The target is the SCP2 domain-containing protein from Hortaea werneckii.

Target sequence: MSLKEDAWPSSAGFDLIADALKDDAQKQDAIKKGGNIFAFTLKNDQGKEESWHIDLKETGTVGKGLAPQGKKPGVTLVLSDVEFAKLISGKANAQNMFMQGKLKIKGNMMAATKLGPILEKAQSKAKL

Starting nanobody, numbered sequentially like the target: EVQLVESGGGLVQAGGSLRLSCVASGIISSDNALAWYRQPPGNERDWVATIEPRDTDYADSVKGRFTVSRDNAKNTLYLQMNSLEPEDTATYYCWDFNLDIWGQGTLVTVSS

A model of the two together, with the target as the first chain:
Amino acid sequence: MSLKEDAWPSSAGFDLIADALKDDAQKQDAIKKGGNIFAFTLKNDQGKEESWHIDLKETGTVGKGLAPQGKKPGVTLVLSDVEFAKLISGKANAQNMFMQGKLKIKGNMMAATKLGPILEKAQSKAKL
Amino acid sequence: EVQLVESGGGLVQAGGSLRLSCVASGIISSDNALAWYRQPPGNERDWVATIEPRDTDYADSVKGRFTVSRDNAKNTLYLQMNSLEPEDTATYYCWDFNLDIWGQGTLVTVSS
């Protein structure tokens, strides 16, 4: 099950996050710390948009679209593909990206400030 | 150091209205995102509403009943709460996203 779309290179990160969440201890920790359904609408270098979600409220799953079937995201992050890579790797944070106009956040903005460290930890473990 | 102070809480009957204010002690940029959160007794702090220069957003549970607004000249954020229900009982907090600062909260009690 691949979530990567070639036109959004950073979307490969969703596959890495999904793999990290197969570990039950990591899944439960991420749900505890995340407490929300996070949607990501990524703009590529051609100006096209595509969406993925990470459910850290109930299921600990990753998928295409704004939320799992029948659910709504608690927070939606709209940003470029390049900026998403920086966010999930810990090279940038949501507050600075928002102030620089690189990130739009809808919904529970406080939840978005916690997301980067959670995803960085999961991705980092998968690489090491 | 900028501080946020909420006021306007109190006891109100179900179906009633209340207007909360959040006054900043210093100048807050008009570009900052400001939000209201609430913490029901014994529960976690829940998002209520957000206001940005060109947008507002609301939790589903309050849409159509609550209105967030701000007066930049007065450094004040408002929450107009109409058609109040007992489930709206909570301590209400304002939050500046850009500065990451919270107010001390104001208690709203809605009786049936």
């Amino acid at each position: 099950m691949s979530l990567k779309e070639d036109a959004w290179p950073s979307s490969a990160g969703f596959d890495l996050i999904a793999d990290a969440l197969k570990d039950d201890a990591q899944k439960q920790d991420a749900i505890k710390k995340g407490g929300n359904i996070f949607a990501f609408t990524l703009k590529n270098d051609q100006g096209k948009e595509e969406s993925w979600h990470i459910d850290l409220k109930e299921t600990g799953t990753v998928g295409k679209g704004l939320a799992p079937q029948g659910k709504k995201p608690g927070v939606t992050l709209v940003l470029s593909d390049v900026e998403f890579a920086k966010l999930i790797s810990g090279k940038a944070n949501a507050q600075n990206m928002f102030m620089q106009g690189k990130l739009k956040i809808k919904g529970n903005m406080m939840a978005a400030t916690k997301l980067g460290p959670i995803l960085e930890k999961a991705q980092s473990k998968a690489k090491l | 150091e900028v501080q946020l102070v909420e006021s306007g809480g109190g006891l109100v009957q179900a179906g009633g209205s209340l207007r909360l204010s959040c006054v900043a002690s210093g100048i807050i940029s008009s570009d900052n995102a400001l939000a209201w959160y609430r913490q029901p007794p014994g529960n976690e702090r829940d998002w209520v509403a957000t206001i940005e220069p060109r947008d507002t957003d609301y939790a589903d549970s309050v849409k159509g009943r609550f209105t967030v607004s701000r007066d930049n000249a007065k450094n004040t954020l408002y929450l107009q709460m109409n058609s109040l229900e007992p489930e709206d009982t909570a301590t209400y907090y304002c939050w500046d996203f850009n500065l990451d600062i919270w107010g001390q909260g104001t208690l709203v009690t809605v009786s049936s």

All structures and outcomes here were computed, not measured, and real binding may differ.

The first candidate combined T50Y, D55W and F97W, and its predicted binding was much weaker. The binder's T50 had rested on target M109, while its CDR3 residue F97 had nestled among target Q95, F98, I105, M109 and T113. No reliable pose emerged with the larger side chains, so crowding was only a possible cause.

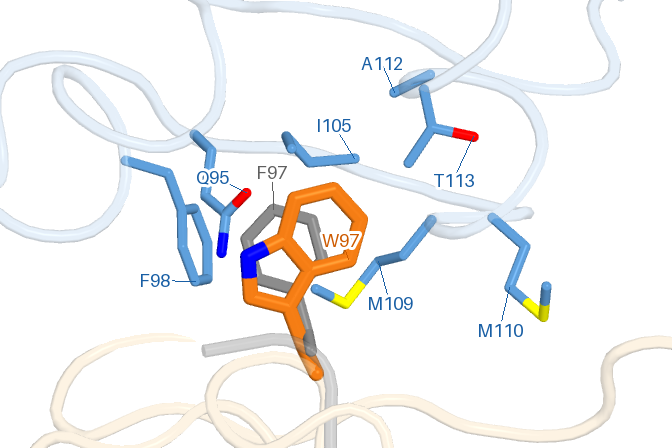
F97W near target F98, I105 and M109, with the old side chain gray, the new one orange and target residues blue. Each close-up shows one of several predicted models, with close polar atoms joined by dashes; only those that persist from model to model count as bonds in the text.

D31P, F97N and D100E together were strongly disfavored by the calculation. Binder N97 kept a backbone hydrogen bond to target Q95 but packed only against M109. P31 stayed off the target, and E100 leaned on Q95. Replacing a ring with a small polar group in a largely hydrophobic site was the likeliest cost.

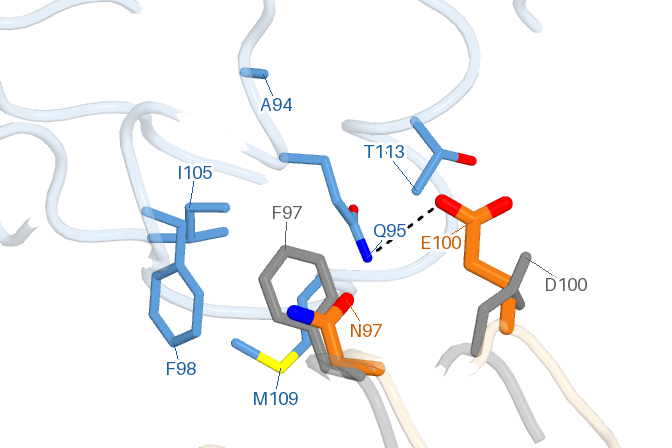
F97N and D100E with target Q95, F98 and M109.

Next came D31R, A33G and R54D, which strengthened predicted binding and gave a new working design. In CDR1, R31 formed a hydrogen bond to the backbone of target M99, while G33 largely gave up alanine's contact with target F98 and M109. Position 54 remained free of lasting contacts. Binder T50 and E52 also gained hydrogen bonds to the target backbone at G107 and I105, respectively. The missing methyl may have let the surfaces settle closer, but no mutation was tested separately.

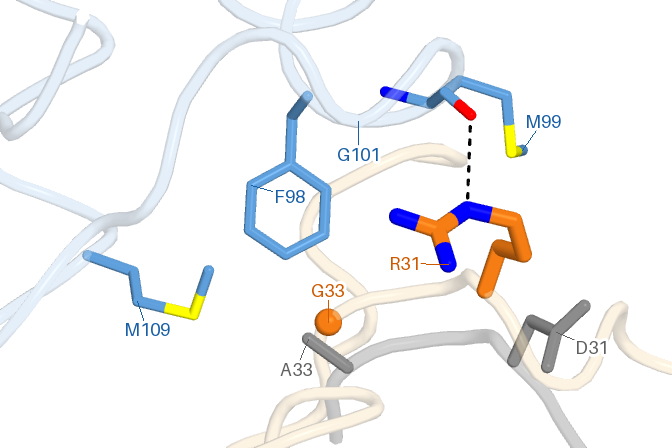
A33G and D31R beside target F98, M99 and M109.

With G33Y, E52S and N98Q, predicted binding fell sharply. Binder Y33 pressed against target F98 and M109, and binder Q98 touched F98 as well as M99. However, S52 lost the glutamate's packing and its bond to target I105. The added contacts evidently did not make up for that loss or for possible crowding.

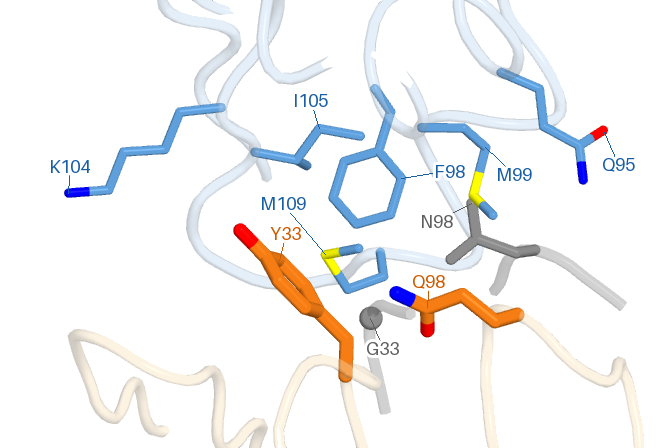
G33Y and N98Q near target F98, M99 and M109.

E52Y alone was disfavored by the calculation. The CDR2 tyrosine hydrogen-bonded to the backbone of both target I105 and G107, but traded contact with F98 for M109. Its bulk may have fitted poorly despite the extra bonding.

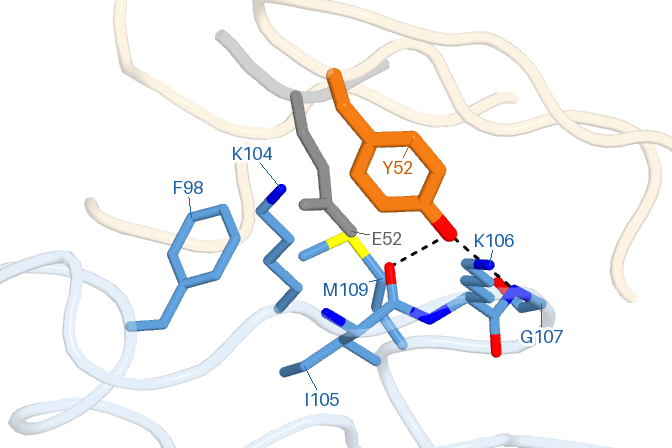
E52Y among target F98, I105, G107 and M109.

The candidate carrying R31E, D55L and F97Y had far weaker predicted binding. Binder E31 lost the bond to target M99, L55 lost aspartate's salt bridge with target K104, and Y97 merely grazed target M109. Burying a hydroxyl may have been costly, though the other losses confounded that reading.

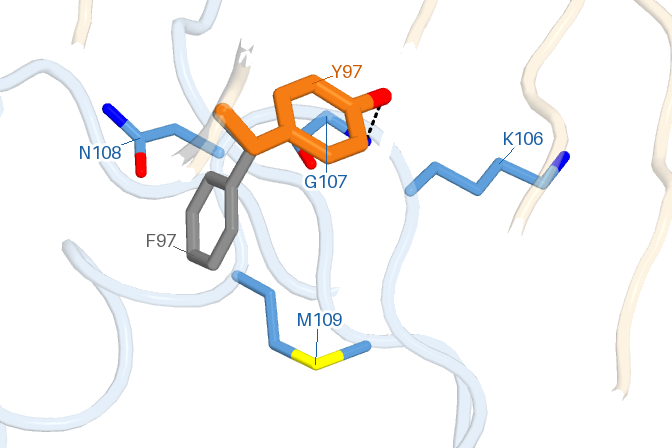
F97Y with target K106, G107, N108 and M109, the old binder laid onto the new pose.

The calculation also heavily disfavored S29A, D55A and F97S, and could not place this candidate with confidence. Binder S29 had only brushed target M99, so removing the salt bridge to K104 and the ring at binder position 97 probably mattered more.

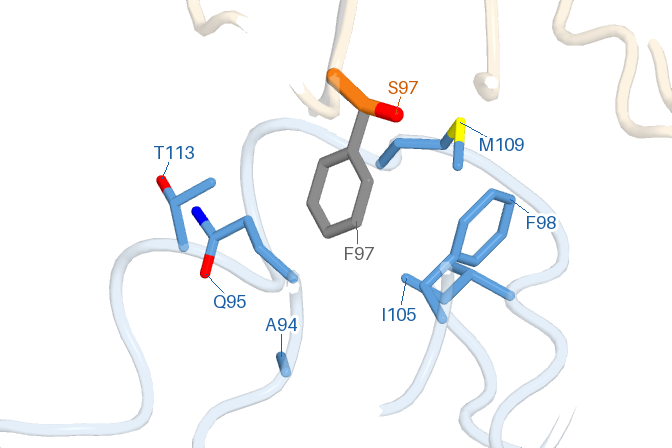
F97S near target F98, I105 and M109, the variant laid onto the earlier design's pose.

E52N on its own made predicted binding stronger and joined the working design. Asparagine kept the contact with target F98 and the hydrogen bond to the I105 backbone, though it no longer packed against I105. A compact, neutral amide plausibly served this partly enclosed spot better than a charged glutamate or a large ring.

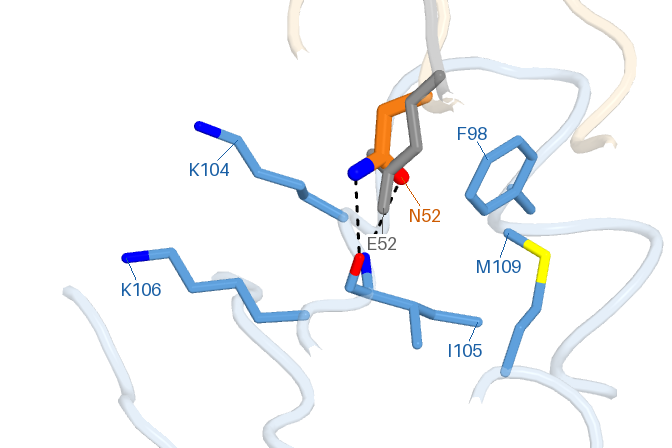
E52N beside target F98 and I105.

Predicted binding weakened with D55E. The longer CDR2 acid scarcely reached target K104, where aspartate had formed a salt bridge. Binder P53 also lost contact with target F98, and binder F97 replaced N98 in bonding to target Q95, suggesting a small shift in the pose.

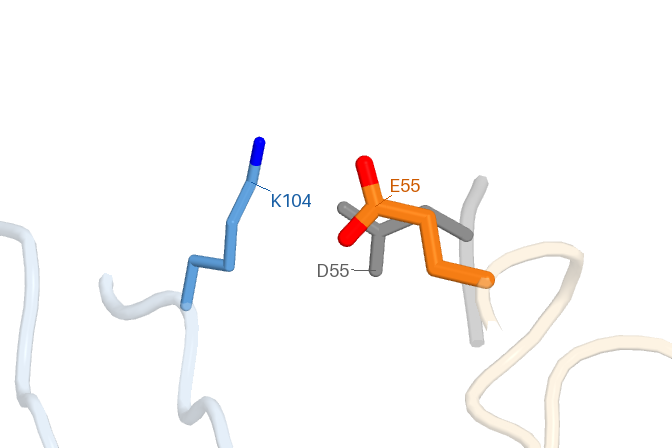
D55E and target K104.

T50D, I51K and P53M were disfavored as a set. Binder D50 bonded to the backbone of target M109 instead of G107, K51 made no lasting contact, and M53 lost proline's packing on target F98. Binder W47, N52 and N98 all lost hydrogen bonds to the target backbone, which probably outweighed new packing by D57 and N98.

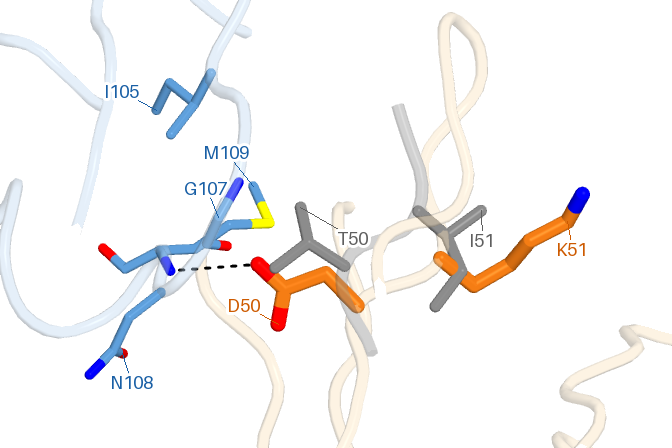
T50D and I51K near target G107 and M109.

S29F, D55E and N98Q together were favored by the calculation and were carried into the working design. Binder F29 gave up serine's contact with target M99, while Q98 retained that position's bond to target Q95 and packing on M99. This time E55 both packed against target K104 and formed the salt bridge. Binder D57 gained contact with target K106, and F97 with A112. Since D55E alone had been disfavored, its effect apparently depended on the accompanying mutations.

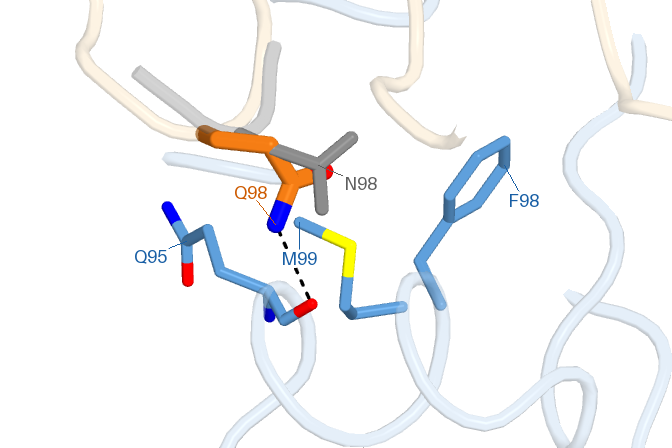
N98Q with target Q95, F98 and M99.

A large drop in predicted binding followed R31F, P53R and D57E. Binder E57 preserved the contacts with target K106 and G107, and F31 lost only a faint touch on the target. R53, however, abandoned target F98, while binder N52 and E55 stopped packing on K104. Losing the proline may have unsettled CDR2.

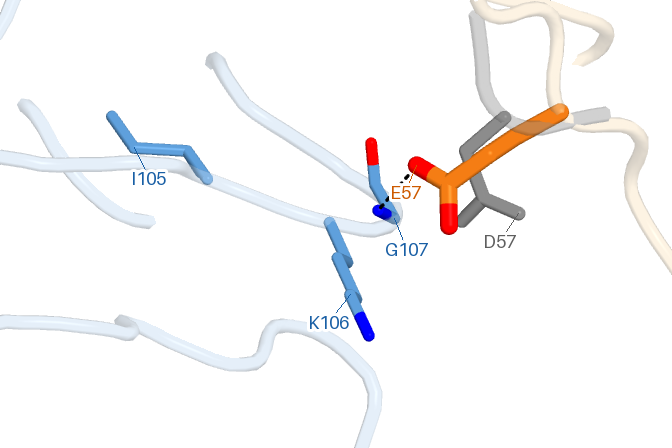
D57E beside target I105, K106 and G107.

R31Y, T50S and E55D left predicted binding much weaker. Binder S50 kept threonine's contacts with target G107 and M109, but Y31 made no stable contact and D55 lost the salt bridge to target K104. Binder Q98 also lost its bond to target Q95. Aspartate had served at position 55 earlier, again suggesting that context mattered.

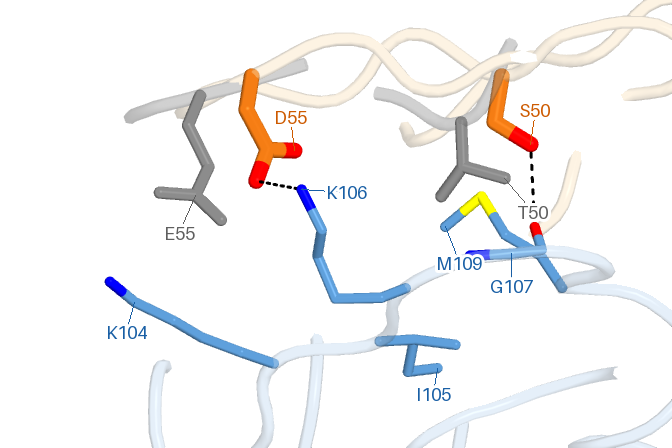
T50S and E55D with target K104, G107 and M109.

The combination of R31I, D57S and F97V was strongly disfavored. Binder S57 retained aspartate's contacts and I31 sat clear of the target. V97 still touched target Q95, F98 and M109, but no longer A94, I105, A112 or T113, and framework Y37 lost its packing on target N108 and M110. Valine was hydrophobic but probably too small for the site.

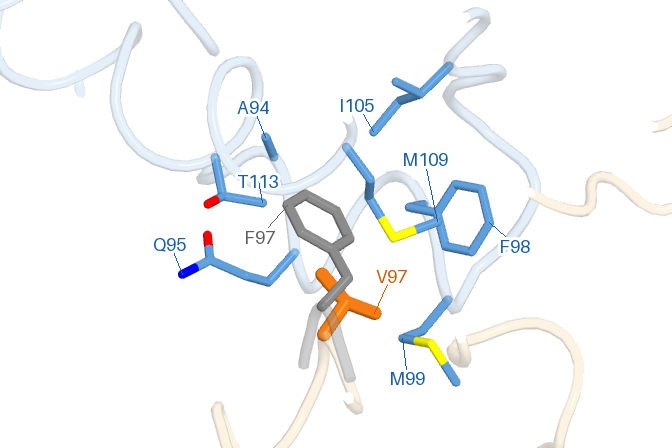
F97V among target Q95, F98, I105 and M109.

Predicted binding was essentially unchanged by R31K, L34V and E55L, so the working design stayed as it was. Binder K31 and V34 skimmed the target as their predecessors had. L55 exchanged the salt bridge with target K104 for packing on K106, showing that the charge pair was dispensable in this combination.

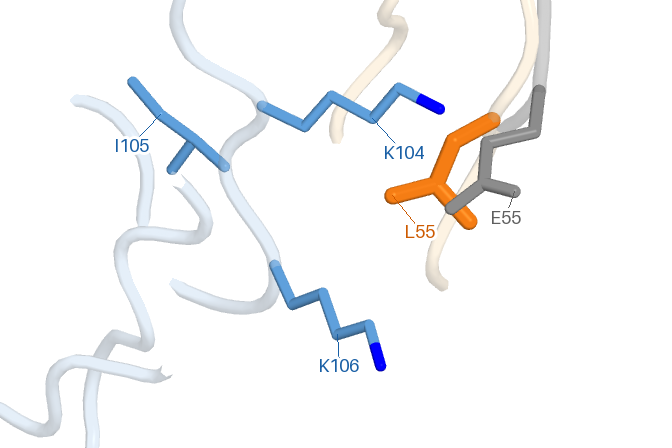
E55L near target K104 and K106.

For R31Q, T50Y and W95Y, predicted binding was far weaker, with no dependable pose. Binder T50 had bonded to target G107, and binder W95 had covered target M109, M110 and T113. Both candidates containing T50Y lacked a clear pose, hinting at limited room there, though neither isolated it.

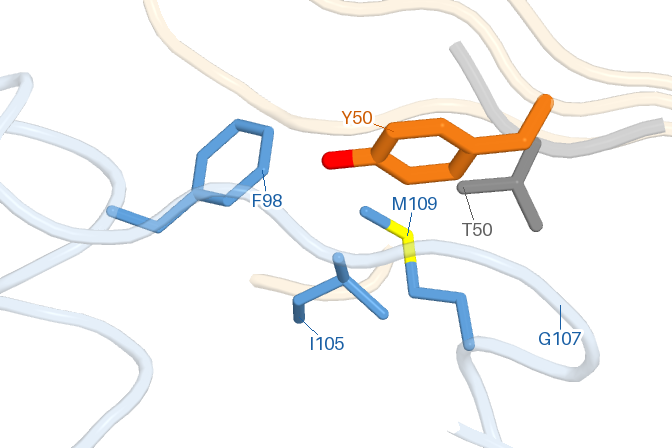
T50Y near target G107 and M109, the variant laid onto the earlier design's pose.

The single mutation F97E was heavily disfavored, and the binder could not be placed reliably. Phenylalanine had filled the site bounded by target F98, I105, M109 and A112. An acid would give up that hydrophobic packing and be costly to bury.

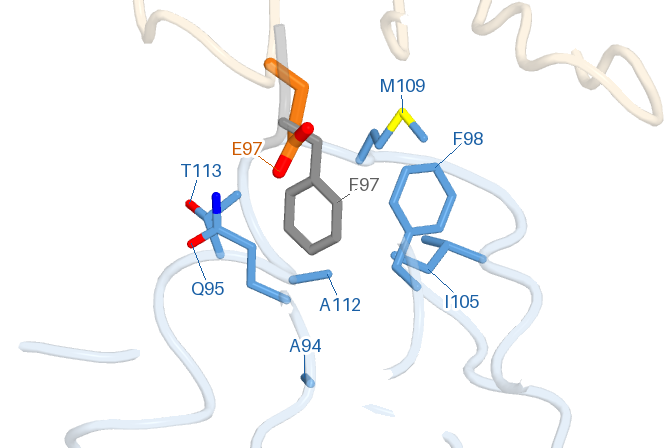
F97E with target F98, I105, M109 and A112.

P53A, also made alone, greatly weakened predicted binding. Binder A53 lost contact with target F98, and neighboring N52 lost its packing on F98 and K104 and its bond to I105. Although binder N32 and Q98 now touched F98, the result suggested that proline's rigid ring had both packed on the target and held CDR2 in shape.

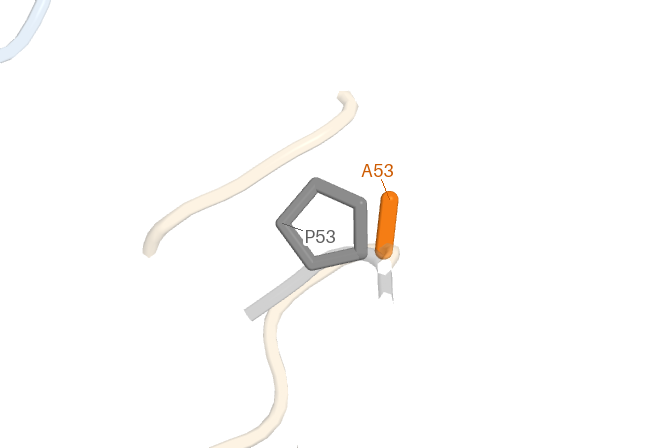
P53A, with the old binder laid onto the new pose and no target residue close enough to draw.

The best design carried S29F, D31R, A33G, E52N, R54D, D55E and N98Q. It had a confidently modelled interface and much stronger predicted binding than the start.

Final sequence: EVQLVESGGGLVQAGGSLRLSCVASGIIFSRNGLAWYRQPPGNERDWVATINPDETDYADSVKGRFTVSRDNAKNTLYLQMNSLEPEDTATYYCWDFQLDIWGQGTLVTVSS

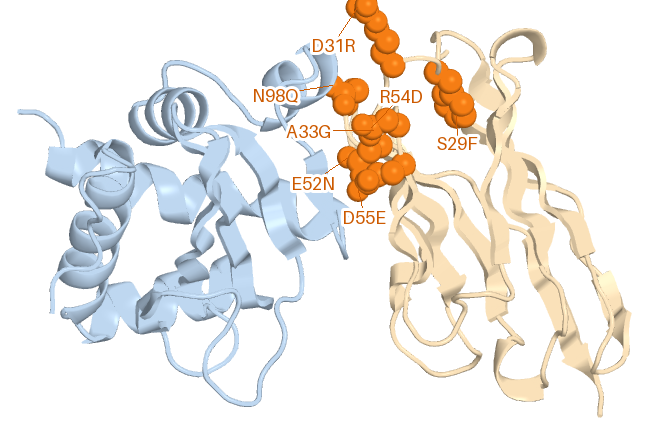
The final complex, with the target pale blue, the binder pale orange and side chains that differ from the start as orange spheres.

For this target, the predictions favored a hydrophobic center bordered by hydrogen bonds to the target backbone. Binder F97 filled the site around target F98, I105 and M109, and every candidate replacing it, whether with a larger, smaller, polar or charged residue, was strongly disfavored. Binder W95 and W102 covered target M110, while Q98 rested on M99 and bonded to Q95.

In CDR2, the predictions favored proline at 53 and a compact amide at 52 facing the backbone of target I105. Binder T50, D57 and framework W47 bonded to target G107. Framework Y37 engaged target N108 and M110, and D60 paired with K72, although those framework positions were never varied. An acid at binder position 55 could pair with target K104, but its value depended on context.

The changes to avoid were replacing F97 or P53, placing a bulky ring at 52 and, less certainly, placing one at 33 or 50. Extra contacts were no guarantee of stronger predicted binding when existing ones were lost.